# Side-chain substitutions in a minibinder against a bacterial HPt domain

The binder covered a largely hydrophobic surface on a bacterial HPt domain-containing protein, where neighbouring helices presented phenylalanines, an isoleucine and a methionine inside a polar rim. The 67-residue minibinder lay across this patch with its first and third helices. All structures and binding effects described here were computed, and only experiments could confirm them.

Target sequence: MIYGKKSMNKQEIEFQESFLIIQKNYILKLQKQILRINIIKTELKADPPDENLLKELYQLAHSICGSSAMFNLLRISDIACELESLLKAILNSNTKYTNQYSQIVDLINQLNNKLSELEN

Starting binder sequence: MSEEERLIRRILKLLKEFAYKPDEPDEEAKKELEELMEEVKELREKGRSFGLFAYRILFRIYARFYL

Predicted starting complex, target first:
């Protein structure tokens, strides 16, 4: 094999540069999604649950989980996928919302922390 | 233009399309993804290097829609 991982050719460099531009465009969409998640967080209460807010939060987490991985935002994807799974379990009545409320808030806080690291 | 360079440019084109509508790729984008996966597999079987970062991105696109 002529190429090694340590020796990047011109095409690999050009791909990484072009990828970073595309990734920055995706991050603008991600910022809007996390802004909506933060609004939902302020509206959620530990008790009672709001099923419409939980469904919207689930849809946002599902979208971020899949899309952020494609753009190599793996820490954000991992957090979003964990939030998605938790919300799916709540919405399917496999766990009680009130037992999981603090974990929902913690995962949202983790999303904000990782997004802040990207913006810097 | 090398075979690897053509594949990388096709991956970037696919990513640009997903940046505009990341939730619902059209059927042509899915078909292109399948062709790219097969061509990269053939390249690696021939012992030709394909960029690890580009391959990881290609696989993550594939995983989003097929796994």
């Amino acid at each position: 094999m002529i190429y090694g991982k340590k020796s990047m050719n011109k095409q690999e460099i050009e791909f990484q540069e072009s990828f970073l531009i595309i990734q920055k465009n995706y991050i603008l969409k991600l910022q809007k999604q996390i802004l909506r998640i933060n609004i939902i967080k302020t509206e959620l209460k530990a008790d009672p649950p709001d099923e419409n807010l939980l469904k919207e939060l689930y849809q946002l987490a599902h979208s971020i989980c899949g899309s952020s991985a494609m753009f190599n935002l793996l820490r954000i994807s991992d957090i979003a996928c964990e939030l998605e799974s938790l919300l799916k379990a709540i919405l399917n009545s496999n766990t009680k919302y009130t037992n999981q409320y603090s974990q929902i808030v913690d995962l949202i806080n983790q999303l904000n922390n990782k997004l802040s690291e990207l913006e810097n | 233009m090398s075979e690897e360079e053509r594949l990388i440019r096709r991956i970037l084109k696919l990513l640009k399309e997903f940046a505009y509508k990341p939730d619902e790729p059209d059927e042509e984008a899915k078909k292109e993804l399948e062709e790219l996966m097969e061509e990269v597999k053939e390249l690696r079987e021939k012992g030709r290097s394909f960029g690890l970062f580009a391959y990881r991105i290609l696989f993550r696109i594939y995983a989003r829609f097929y796994l």

Every substitution was made in the binder. Each design was built on and compared with the current lead, which at first was the starting sequence.

## The helical face over the aromatic patch

Leucine 12 to arginine, together with phenylalanine 50 to glutamine, ranked far lower. Binder Leu12 had rested on target Phe15 and Ser18, while Phe50, in a loop, only grazed target Glu12. The variant could not be placed reliably on the target. A charge beside the aromatic patch was a plausible cause, although the two substitutions were not separated.

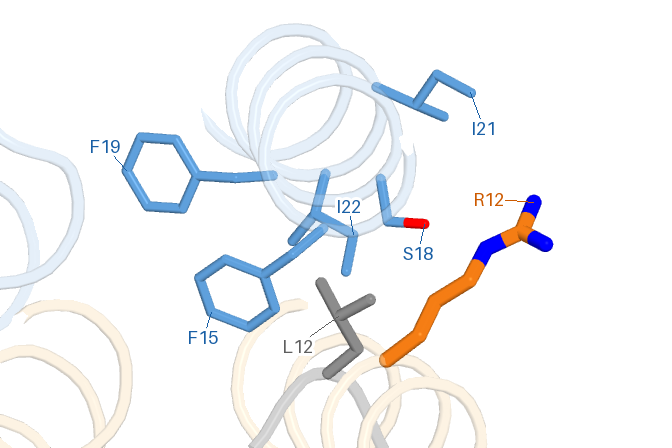
Leucine 12 to arginine, with the old side chain gray, the new one orange, and target residues including Phe15, Ser18 and Ile22 blue. Each close-up shows one of several predicted models, with close polar atoms joined by dashes; the text follows the consensus of the predictions, so the two can differ.

With glutamate 4 to tryptophan and leucine 15 to tyrosine, predicted binding was weaker. Binder Glu4 had no lasting contact, but Leu15 had sat among target Phe15, Phe19 and Phe71. No dependable complex emerged, so a poor fit of tyrosine's ring and hydroxyl in that oily site remained an inference.

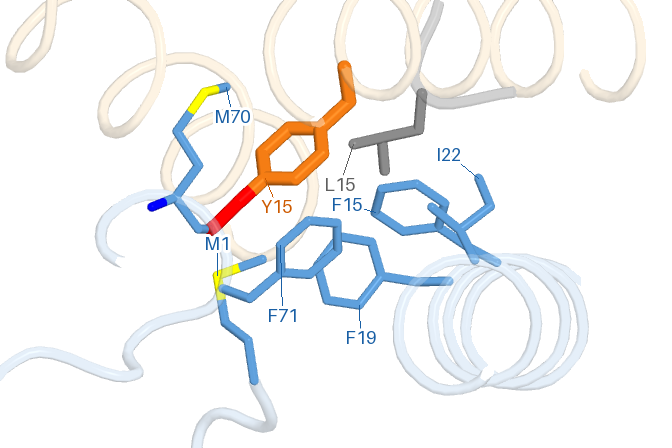
Leucine 15 to tyrosine among target Phe15, Phe19, Met70 and Phe71.

Isoleucine 57 to methionine, on its own, was predicted to bind much more weakly. From the third helix, Ile57 had pressed against target Phe15 and Phe19, and methionine left the binding mode uncertain. Both side chains are hydrophobic, which suggested that the stiffer, branched shape of isoleucine mattered here.

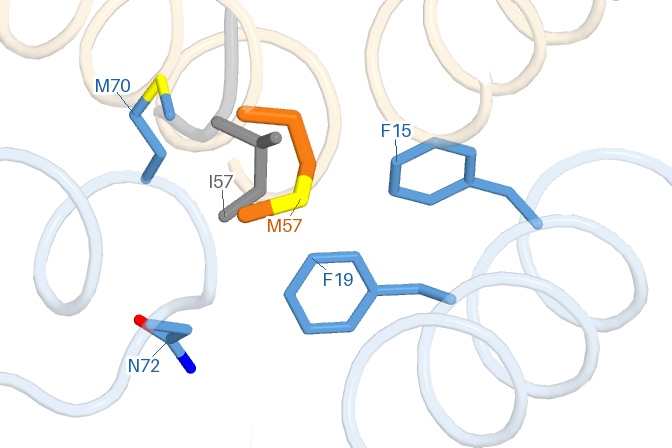
Isoleucine 57 to methionine, laid onto the earlier design's pose, near target Phe15, Phe19 and Asn72.

The design carrying alanine 19 to isoleucine and serine 49 to glutamate ranked lower. Binder Ala19 had touched target Phe71, whereas the loop residue Ser49 had no regular partner. Without a trustworthy model of the complex, the contacts could not show which substitution was responsible.

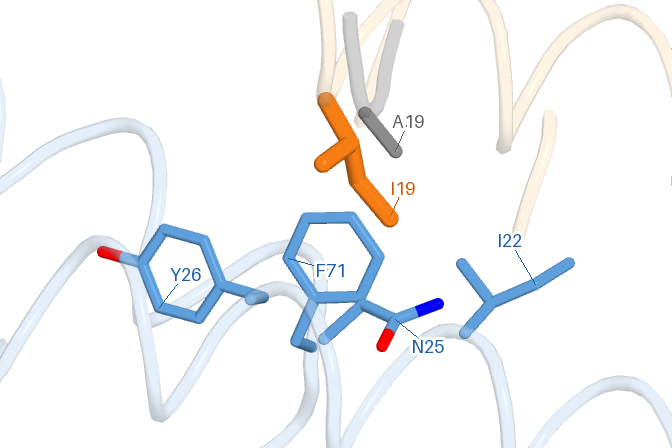
Alanine 19 to isoleucine beside target Ile22, Asn25, Tyr26 and Phe71.

Leucine 12 to tyrosine with alanine 19 to tyrosine made predicted binding far weaker. The original residues had met target Phe15 and Ser18, and target Phe71, respectively. Two large rings on one face may have kept the first helix from seating, and the binder found no well-defined position.

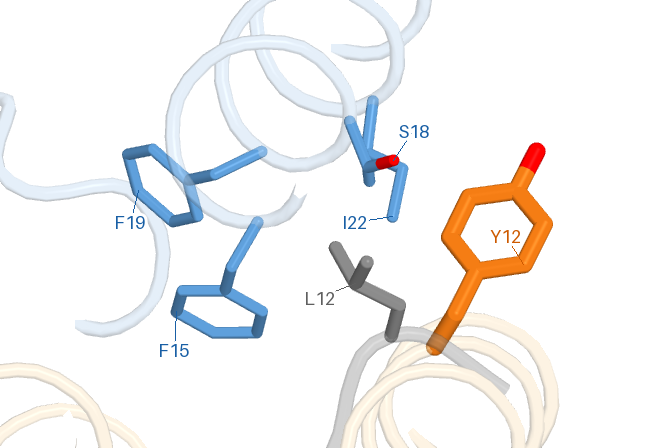
Leucine 12 to tyrosine near target Phe15, Ser18, Phe19 and Ile22.

Glutamate 5 to aspartate, paired with arginine 64 to phenylalanine, ranked much lower. Binder Glu5 had lain against target Gln11, near the like charge of target Glu14, and Arg64 had stretched over target Gly66 and Met70. The new complex was unresolved. Phenylalanine lacks arginine's reach and polar tip, but the shorter acid could also have contributed.

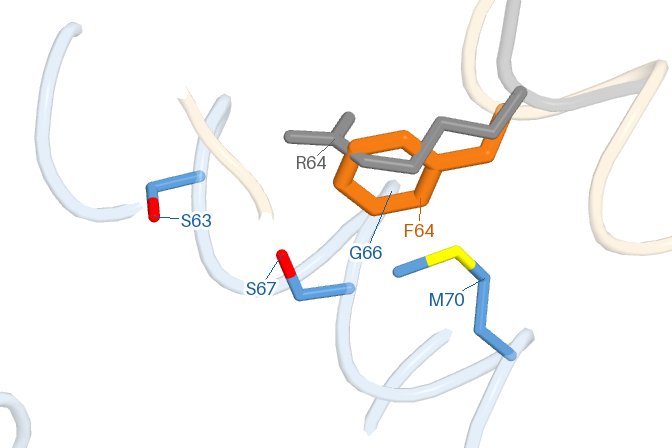
Arginine 64 to phenylalanine, laid onto the earlier design's pose, by target Gly66, Ser67 and Met70.

For leucine 15 to phenylalanine plus alanine 19 to tryptophan, predicted binding was much weaker. Both original side chains had contacted target Phe71, so enlarging them together may have crowded that ring. No reliable arrangement was obtained to check this.

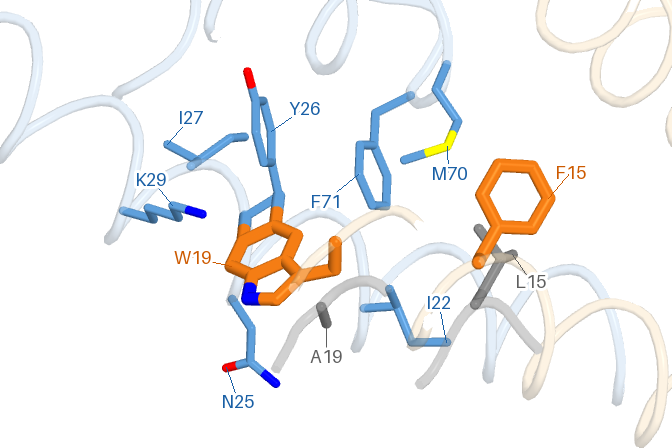
Leucine 15 to phenylalanine and alanine 19 to tryptophan, with target Ile22, Tyr26, Met70 and Phe71.

A design combining leucine 12 to glutamine and phenylalanine 65 to isoleucine ranked far lower. It altered the binder's contacts with target Phe15 and Ser18 on one side and target Met70 on the other, and it docked unconvincingly. Every replacement of Leu12 so far had been more polar, hinting at a need for an aliphatic residue, though none came alone.

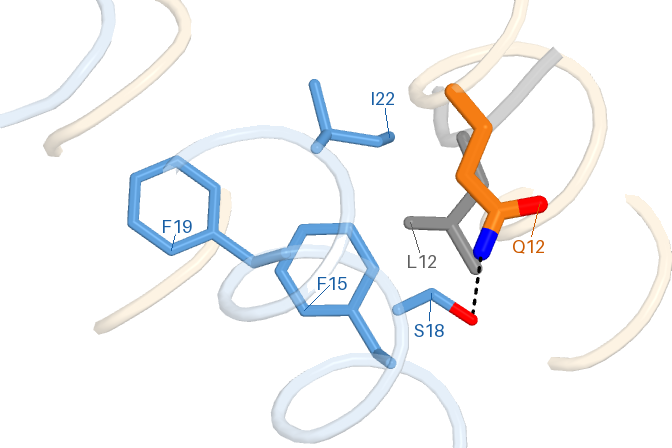
Leucine 12 to glutamine facing target Phe15, Ser18, Phe19 and Ile22.

Glutamate 4 to glutamine and lysine 16 to glycine together gave weaker predicted binding. Of the two, only Lys16 had held a steady contact, against target Ile22. Glycine removed that side chain and may also have loosened the helix, but the variant's placement was too uncertain to tell.

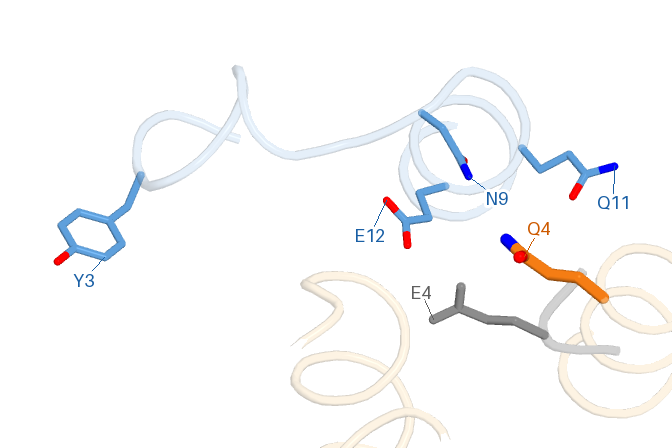
Glutamate 4 to glutamine near target Asn9, Gln11 and Glu12.

Alanine 19 to glycine left predicted binding about the same. The contact with target Phe71 gave way to a backbone hydrogen bond to target Ser67. Next door, binder Tyr20 settled against target Tyr26 and formed hydrogen bonds with target Lys29 and the backbone of target Ile22. These gains perhaps offset the missing methyl group, and the substitution was not kept.

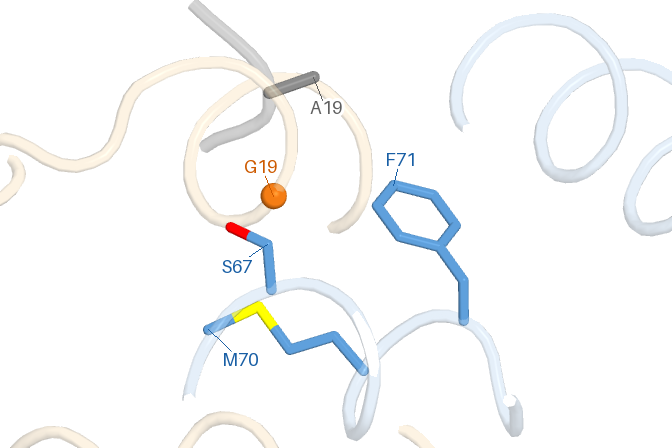
Alanine 19 to glycine, with the old binder laid onto the new pose, near target Ser67, Met70 and Phe71.

## The start of the third helix and its loop

Tyrosine 55 to glutamate was predicted to bind much more tightly, and this design became the current lead. Neither side chain made a persistent contact with the target, and the only gain was binder Pro22 meeting target Ser67. The contacts did not explain so large an effect. Glutamate near the start of a helix can stabilize it, which was one possible reason.

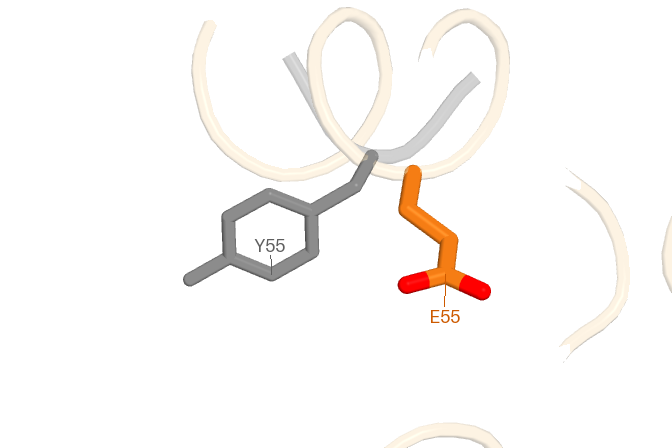
Tyrosine 55 to glutamate, with no target residue close enough to be drawn.

Glycine 51 to alanine ranked far below the current lead. This loop position lost its faint touch on target Glu12, which binder Ser49 and Phe50 engaged instead. Binder Leu12 gained target Ile22, but Leu15 lost target Phe15 and Ile22, and Pro22 left target Ser67. Glycine allows backbone angles that alanine disfavors, so a reshaped loop may have shifted the helices.

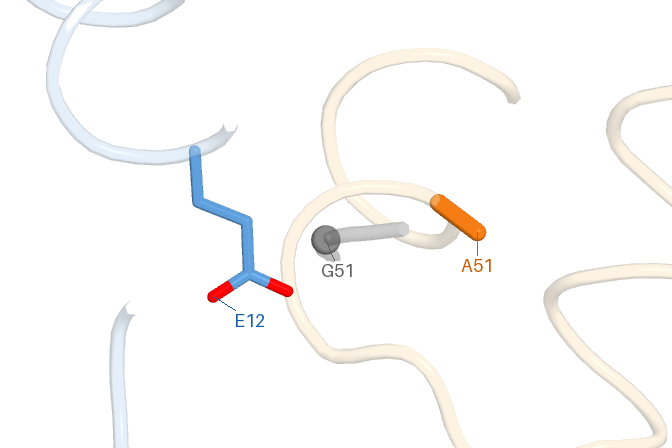
Glycine 51 to alanine beside target Glu12.

## The two ends of the first helix

Isoleucine 8 to glutamine with alanine 19 to leucine gave stronger predicted binding, and both joined Glu55 in the current lead. Gln8 kept the contact with target Phe15 and added target Gln11, a suitable neighbour for an amide. Leu19 reached target Asn25 and Tyr26 in place of Phe71. Binder Leu12 gained target Phe19 and Ile22, while binder Leu15 and Ile57 lost target Phe15, and Pro22 lost target Ser67. Position 19 could evidently hold a larger residue, although neither substitution could be credited separately.

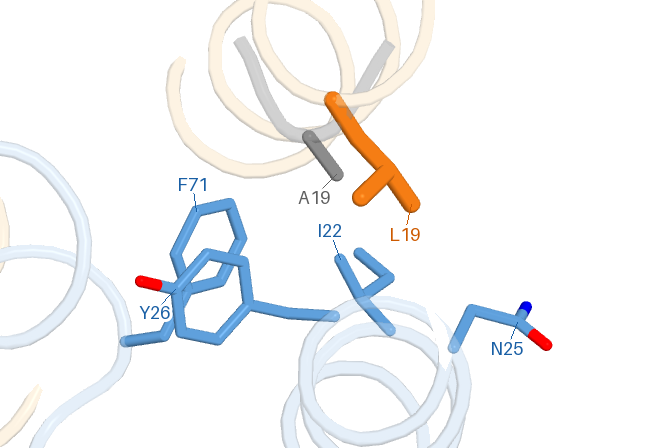
Alanine 19 to leucine among target Ile22, Asn25, Tyr26 and Phe71.

## Along the third helix and the adjoining loop

Arginine 6 to lysine and arginine 60 to glutamate ranked about level with the current lead and were not carried forward. Position 6 stayed out of the interface. Glu60 retained target Ala69, exchanged target Leu74 for Met70, and lost the hydrogen bond to target Asn72. Binder Arg56 took over that bond, possibly explaining why the charge reversal was tolerated.

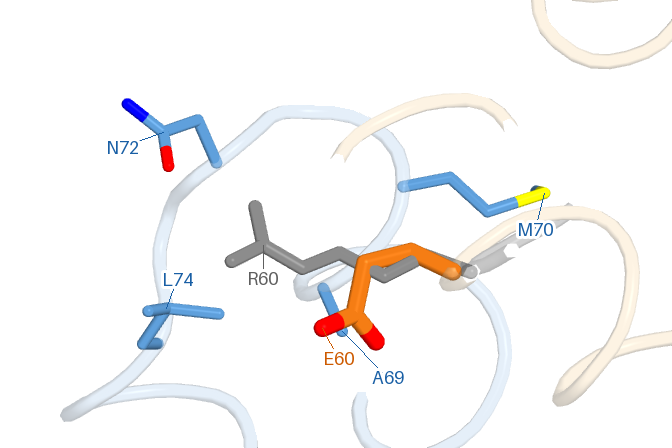
Arginine 60 to glutamate near target Ala69, Met70, Asn72 and Leu74.

Glycine 51 to alanine, repeated on the updated lead, was predicted to bind far more weakly. Binder Ser49 again hydrogen-bonded to target Glu12. This time Phe50 moved onto target Phe15, binder Ala54 lost that ring, and Phe53 lost target Gln16. The same outcome in two backgrounds supported a structural role for the glycine.

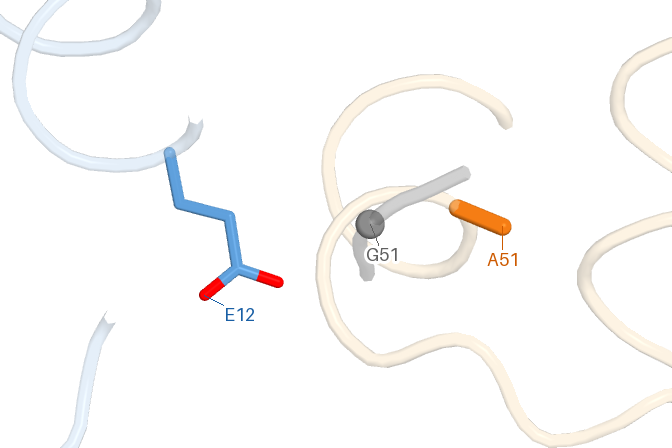
Glycine 51 to alanine, shown with target Glu12.

Predicted binding was far weaker after leucine 15 to serine and phenylalanine 53 to glutamine. Binder Leu15 had covered target Phe19 and Phe71, and Phe53 had spanned target Phe15, Gln16, Phe19 and Asn72. No credible complex remained, probably because the polar replacements stripped hydrophobic surface from both helices.

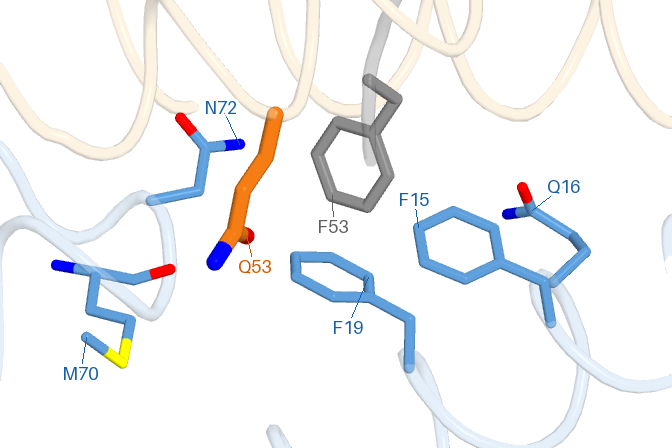
Phenylalanine 53 to glutamine facing target Phe15, Gln16, Phe19 and Asn72.

Phenylalanine 50 to valine combined with isoleucine 61 to methionine ranked higher and became the current lead. Position 50 had no stable target partner before or after. Met61 lay on target Met70, as isoleucine had, and binder Leu19 added target Phe71. Flexible methionine may have fitted its neighbour more closely, but the loop substitution could equally have helped.

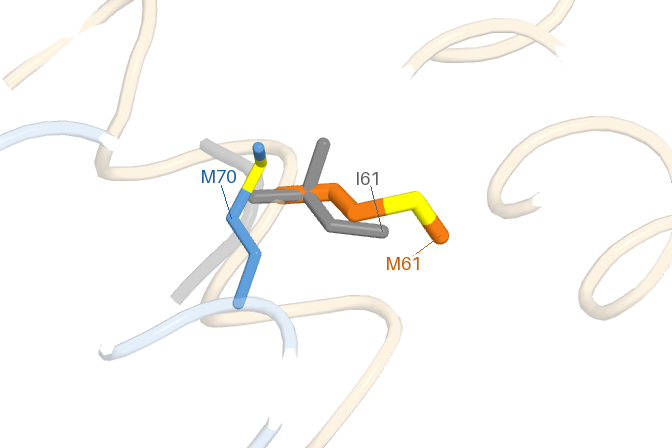
Isoleucine 61 to methionine next to target Met70.

Alanine 54 to serine left the ranking essentially unchanged and was not retained. Both residues rested against target Phe15, suggesting that this site could accommodate an added hydroxyl on a small side chain.

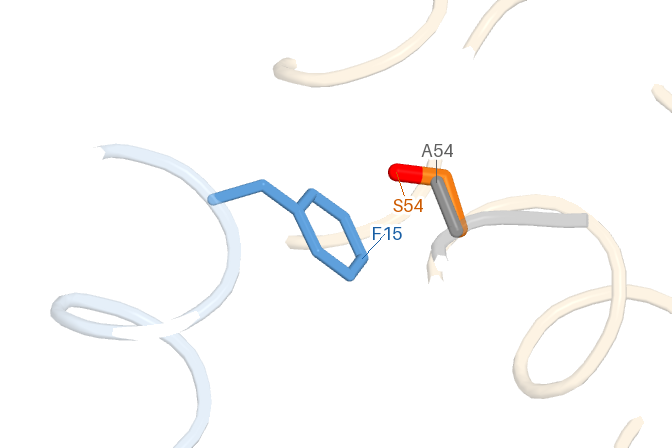
Alanine 54 to serine against target Phe15.

## The whole interface

The best design overall carried isoleucine 8 to glutamine, alanine 19 to leucine, phenylalanine 50 to valine, tyrosine 55 to glutamate and isoleucine 61 to methionine. It was predicted to bind much more tightly than the start, and its interface was modelled with confidence.

Final binder sequence: MSEEERLQRRILKLLKEFLYKPDEPDEEAKKELEELMEEVKELREKGRSVGLFAERILFRMYARFYL

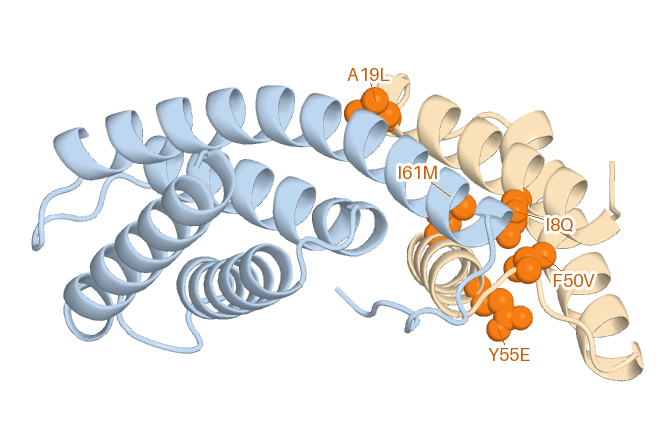
The final complex, with the target pale blue, the binder pale orange, and side chains that differ from the start as orange spheres.

The predictions favored a hydrophobic centre over target Phe15, Phe19, Ile22 and Phe71, supplied by leucines at binder positions 12 and 15, an aromatic ring at 53 and branched isoleucine at 57, with a small residue at 54. Around it, the preferred binder placed Leu19 against target Tyr26 and Phe71, Phe18 and Met61 on target Met70, and Gln8 by target Gln11. Binder Arg60 and Arg64 hydrogen-bonded to target Asn72 and the backbone of target Gly66, respectively, though Arg60 appeared replaceable.

Outside the main contacts, the predictions favored glycine at binder position 51 and glutamate over tyrosine at 55. They argued against alanine at 51 and methionine at 57 and, less directly because the substitutions came in pairs, against polar residues in the centre or two added aromatic rings along the first helix.